Substitutions in a nanobody against a TusA family sulfurtransferase

The target was a TusA family sulfurtransferase from Alphaproteobacteria, or possibly one domain of it. Its site comprised a helix, a neighbouring strand and nearby acidic loop residues.

Target sequence: MDIATTIDARGLLCPLPVLRLRKVLAALPAGAVVELLATDGASWIDVPHFCTQGGHVLISAEDRPGLRYLVRKG

Starting nanobody (VHH): EVQLVESGGGLVQPGGSLRLSCAASGFTFSDEYMSWVRQAPGKGLEWIGRINPDGDTDYNPSLKSLVTISRDNSKNTLYLQMNSLRAEDTATYYCATLITYGGRVTPLYWGQGTTVTVSS

A model of the two together, with the target as the first chain:
Amino acid sequence: MDIATTIDARGLLCPLPVLRLRKVLAALPAGAVVELLATDGASWIDVPHFCTQGGHVLISAEDRPGLRYLVRKG
Amino acid sequence: EVQLVESGGGLVQPGGSLRLSCAASGFTFSDEYMSWVRQAPGKGLEWIGRINPDGDTDYNPSLKSLVTISRDNSKNTLYLQMNSLRAEDTATYYCATLITYGGRVTPLYWGQGTTVTVSS
């Protein structure tokens, strides 16, 4: 799987990780995969919620060794 | 057929306490992170906290002195204990989960919510 870019949002609090994700995805073509790294536990709700509202696909969500999301732009 | 059903809401006076419950079914409750979220009237969603399968919690820093999240895996039930309630805690409270199967994820699941009104 080719990751178009990785967003390092570790240390940022809600809503900043999702705002960064939205900005990066807006600049990419449909089908592009973005990796998001986070530390704020709110992201476990915010990222899936954003993907559903925005028509993106949450490919994976992991919490070890830290919060890591793969999102495919819809 | 994932179901999340919140209960325990109601009218409470300022300074009071309340425990909310979330009954879960249709998935392996003990394997999943569970979260509480609230929505005050006319406001957006506000994350309260998350509890992992082994009981570790992570809270919204602005709320952590007021709330405690716990779970009883034998009863498939998530709890939210709220203390020292204020008028601004008036909201509909939801439990939510993102179900993962070794890295594969589902859409986010929500309950219908239970309403807490804090009024003197």

Numbering is sequential along each chain, not by an antibody scheme. At the start, the binder's framework covered target helix residues G41, A42, I45 and H49. CDR1 and CDR2 met target W44 and D63, while CDR3 reached from the helix to the strand around target L58. All structures and outcomes here came from computation, with no assay behind them.

1. Predicted affinity following V105A was maintained relative to the starting design. In CDR3, valine had rested against target L58, S60 and A61. Alanine gave up A61 but formed a backbone-to-backbone hydrogen bond with target I59, so the two changes may have cancelled. The starting design remained the incumbent, meaning the best so far.

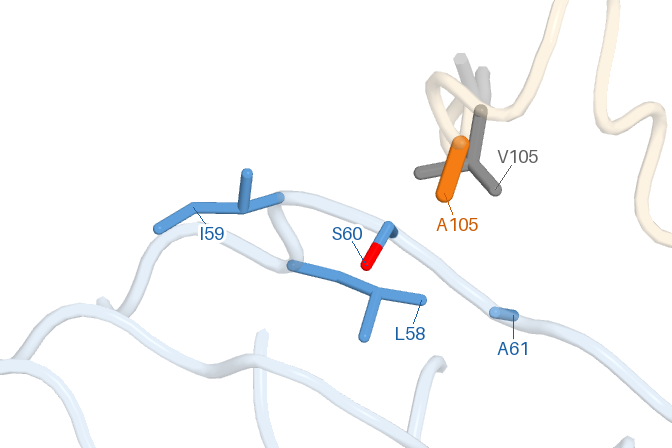
V105A beside target L58, I59, S60 and A61, with the old side chain gray, the new one orange and target residues blue. Dashes in these pictures mark polar contacts in a single prediction; the text follows the consensus of the predictions, so the two can differ.

2. Computed for E32Q, D54G and L98R together: much weaker binding. The mutant could not be placed reliably on the target and was dropped. Binder E32 (CDR1) and D54 (CDR2) had made no stable contacts, whereas L98 (CDR3) had nestled against target W44, P48 and L58. Putting a charge in that hydrophobic patch was a plausible cause, though it was not tested alone.

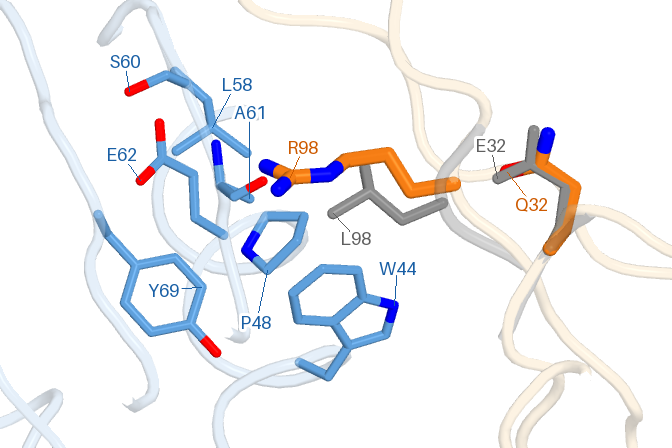
L98R and E32Q laid onto the earlier design's pose, with target residues including W44, P48 and L58.

3. D58R, R104M and V105Q yielded a far looser predicted binder, with no dependable binding geometry, and were discarded. Binder D58 in CDR2 had hydrogen-bonded to the backbone of target G41, despite lying near the like charge of target D40. In CDR3, V105 had touched the strand and R104 had lacked a steady partner. Losing that bond or crowding the strand could have hurt, but the effects could not be separated.

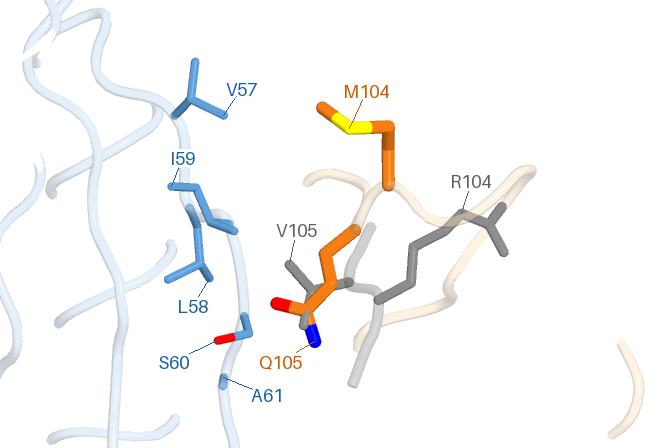
V105Q and R104M beside target residues V57 through A61.

4. The modelled outcome of R104I was a loss of binding, so arginine stayed. Neither side chain held a steady contact with the target, and the contacts did not explain the result.

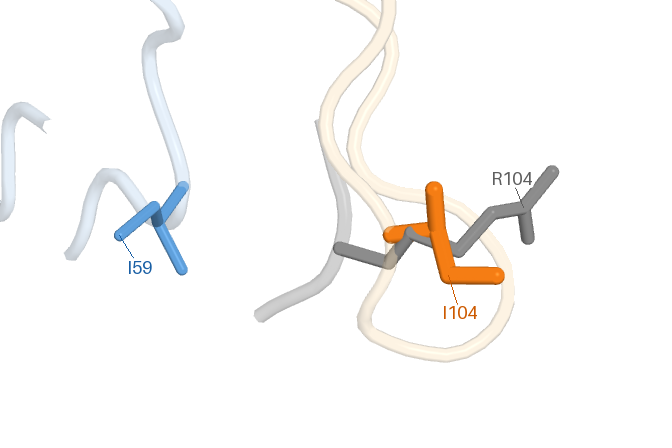
R104I near target I59.

5. The complex bearing D54E, I99L and V105A was predicted to be tighter, and this mutant became the incumbent. The longer glutamate in CDR2 reached target R64 to form a salt bridge, L99 in CDR3 stayed out of contact, and A105 again bonded to the backbone of target I59. Elsewhere, binder R50 gained contact with target G41, and binder D58 no longer sat close to target D40. This mutant alone could not show which substitution mattered.

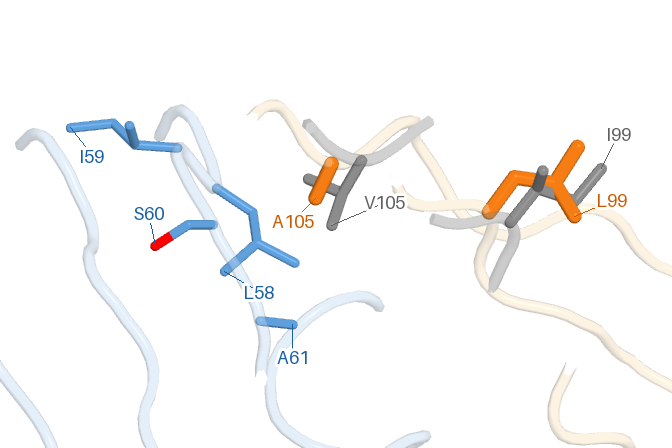
V105A and I99L with target L58, I59, S60 and A61.

6. Predicted affinity following the reversion A105V decreased sharply. Valine still touched target L58 and S60, but the backbone bond to target I59 disappeared, as did the contacts of binder R50 and D58 with target G41. Alanine, which was kept, probably let the two backbones approach closely. The same choice had been neutral in the starting design, so its value appeared to depend on the accompanying substitutions.

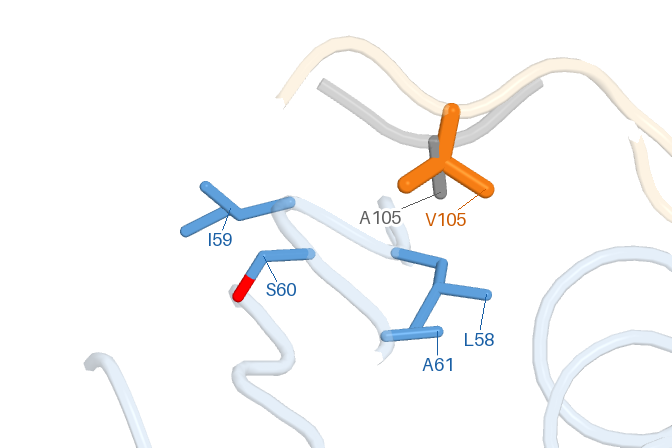
A105V beside target L58, I59, S60 and A61.

7. Much weaker binding was computed for L98V, R104Q and A105F, which gave no trustworthy complex and were rejected. Binder R104 had only grazed target I59. Valine may have underfilled the patch at target W44, P48 and L58, and phenylalanine may have blocked the backbone pairing, but no single substitution could be blamed.

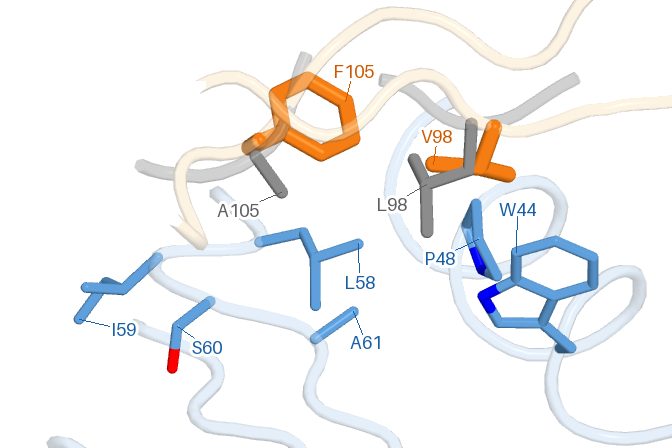
A105F and L98V with target W44, P48 and L58 through A61.

8. T106G yielded a tighter predicted binder and was carried forward. Neither residue at this CDR3 position engaged the target steadily, and the only contact change was that binder L108 left target I45. Glycine may have eased the loop's conformation beside A105, although the contacts offered no explanation.

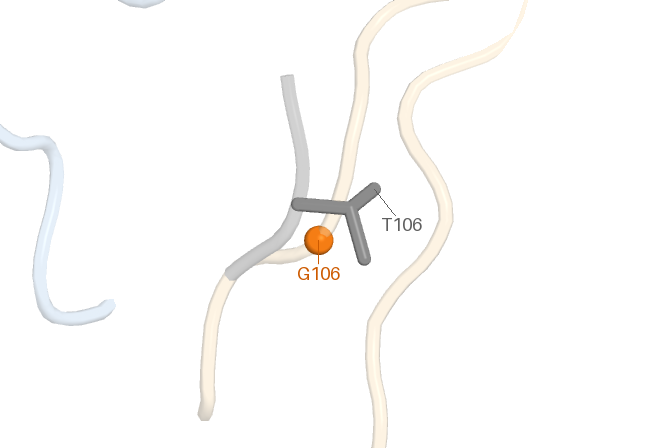
T106G, with no target residue close enough to draw.

9. The computed outcome of E54L was no real change in binding, and the incumbent kept E54. Leucine lost the salt bridge to target R64 and made no contact in its place. The bridge therefore seemed to contribute little, as is common when water competes for both charges.

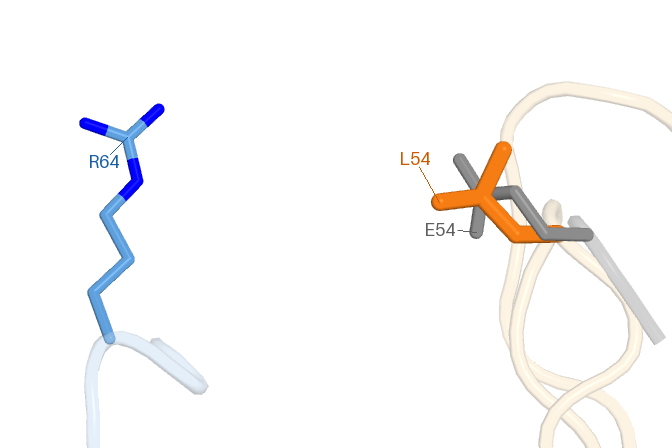
E54L near target R64.

10. The complex bearing F29I was predicted to be looser, so phenylalanine was retained. This CDR1 position had no lasting target contact in either form. Binder L98 gained a backbone hydrogen bond to target W44, while binder D58 lost its bond to target G41. Phenylalanine here usually supports CDR1 from within, so the effect may have been indirect.

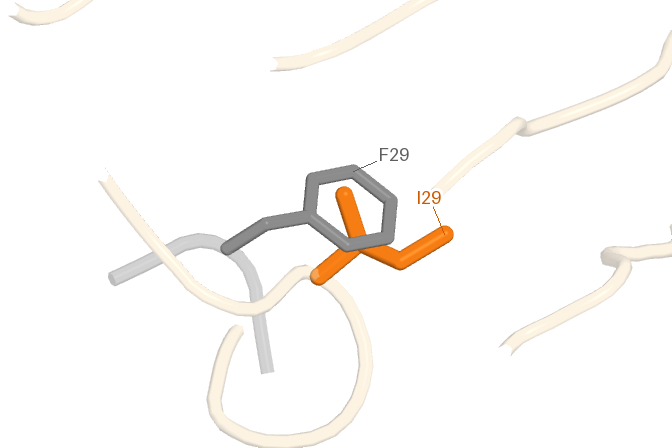
F29I, with no target residue within drawing distance.

11. Modelled affinity following T100Y fell steeply, and the incumbent stood. In CDR3, threonine had leaned on target W44, whereas tyrosine hydrogen-bonded to the backbone of target A61. Binder G103 lost its own backbone bond to that residue, and binder R50 and D58 lost hold of target G41. New contacts from binder R50 to target W44 and binder L108 to target I45 did not compensate. The large ring probably displaced a better arrangement.

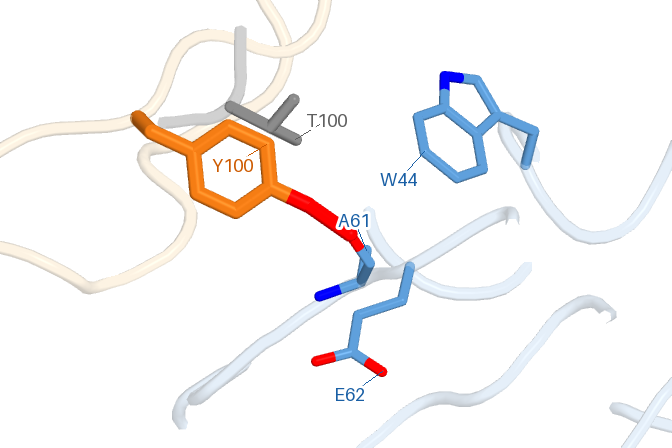
T100Y with target W44, A61 and E62.

12. Computed for L98F: far weaker binding, so it was not kept. Phenylalanine preserved leucine's contacts with target W44, P48 and L58 and added A61. Binder W47 and R50 also gained contacts with target I45 and W44, respectively. However, binder L45 left target H49, and binder R50 and D58 left target G41, suggesting that the extra bulk shifted the whole nanobody.

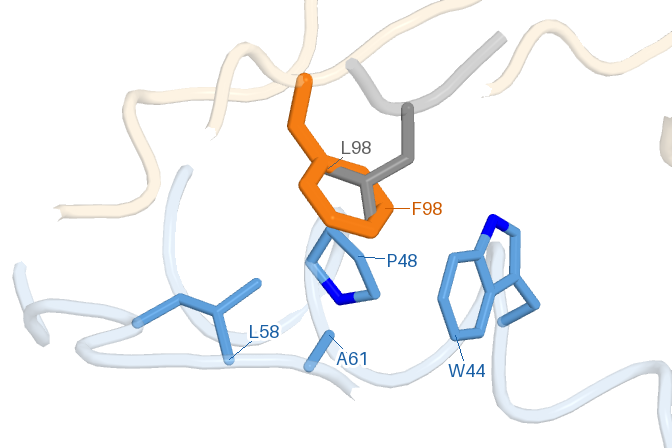
L98F among target W44, P48, L58 and A61.

13. L98I yielded a much looser binder in the prediction and was also dropped. Isoleucine touched target W44 and P48 but missed target L58, while binder L108 traded target P48 for I45. Since the two side chains are isomers, shape was the likely issue: branching next to the backbone apparently kept isoleucine from spanning helix and strand.

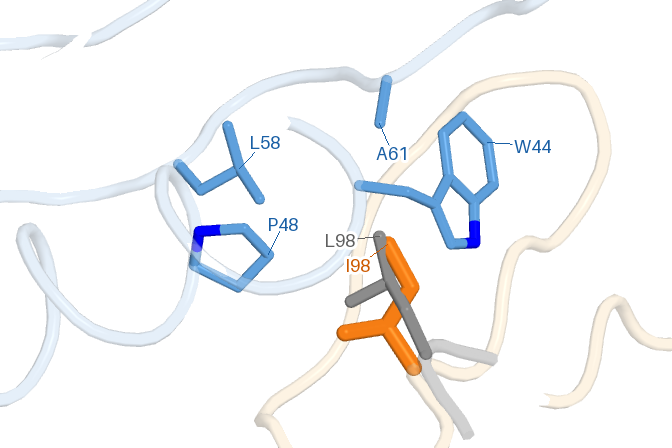
L98I among target W44, P48, L58 and A61.

14. The predicted outcome of L98V was a large loss of binding, with no reliable placement on the target, and leucine stayed. Valine branches like isoleucine and is shorter, so it presumably could not bridge target W44, P48 and L58 either.

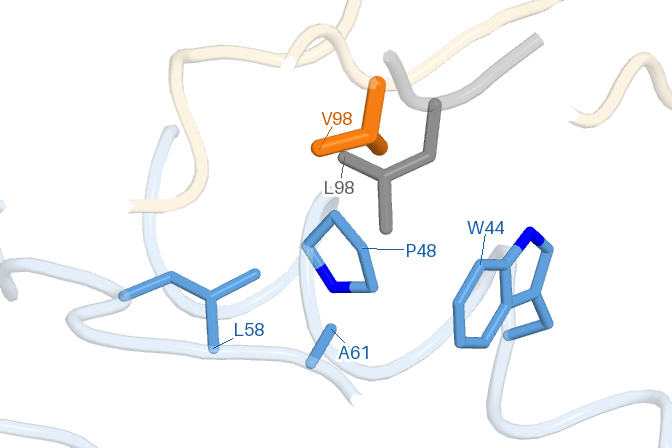
L98V among target W44, P48, L58 and A61.

15. The complex bearing E32Q was expected to be tighter, and this mutant became the incumbent. Neither residue contacted the target steadily, so direct contacts did not account for the gain. Removing a negative charge from CDR1 may have reduced longer-range repulsion from target E62 and D63. The substitution had also been part of mutant 2, which showed how a poor combination can include a useful change.

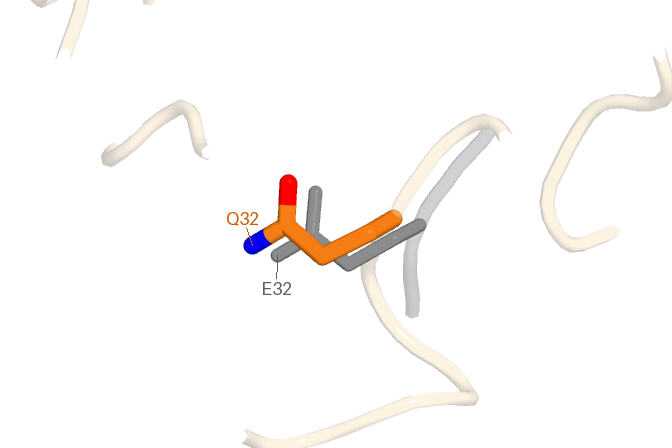
E32Q, with no target residue near enough to show.

16. Predicted affinity following Y33N, S35W and R50L decreased greatly, leaving no credible complex, and the incumbent was retained. Binder Y33 had lain against target W44 and hydrogen-bonded to target D63. Binder S35 had touched target I45, and binder R50 had met target G41 and formed a salt bridge with D63. Removing both partners of that aspartate or forcing tryptophan against the helix could each have hurt, but neither was isolated.

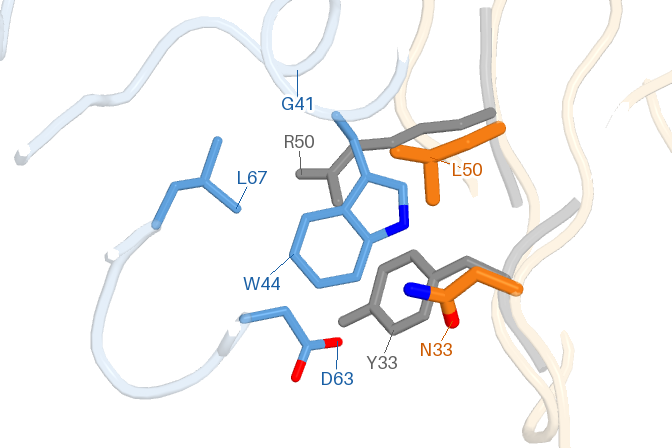
R50L and Y33N with target G41, W44, D63 and L67.

The best design was mutant 15, carrying E32Q, D54E, I99L, V105A and T106G. It was predicted to bind far better than the start, with a confidently modelled interface.

Final sequence: EVQLVESGGGLVQPGGSLRLSCAASGFTFSDQYMSWVRQAPGKGLEWIGRINPEGDTDYNPSLKSLVTISRDNSKNTLYLQMNSLRAEDTATYYCATLLTYGGRAGPLYWGQGTTVTVSS

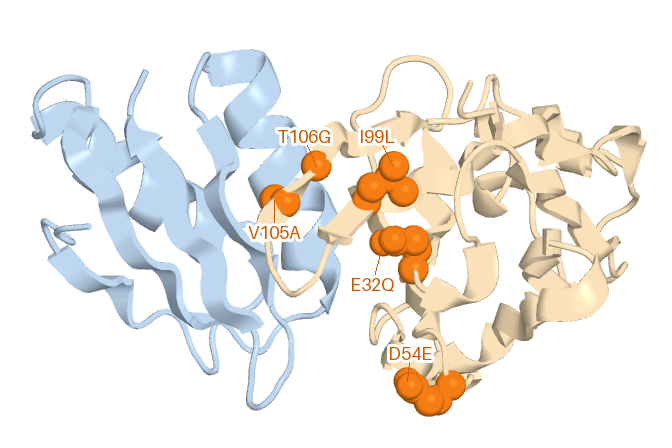
The whole final complex, with the target pale blue, the binder pale orange and side chains that differ from the start as orange spheres.

Against this target, the predictions favored leucine at binder position 98, spanning target W44, P48 and L58. Larger, smaller and differently branched hydrophobic residues all fared much worse. Along the strand they favored small residues, with binder A105 and G103 bonding to the backbones of target I59 and A61, and they preferred threonine to tyrosine at position 100 beside target W44.

The favored design also held target D63 with binder Y33 and R50, bonded binder D58 to target G41, and covered the helix with binder S35, V37, L45, W47, L108 and W110. None of these binder positions was tested alone.

Outside the direct contacts, the predictions preferred binder G106, Q32 and F29, and arginine over isoleucine at 104, while the salt bridge from position 54 looked optional. They argued chiefly against added bulk at binder positions 98, 100 and 105, where even a new contact could come at the cost of the grip on target G41.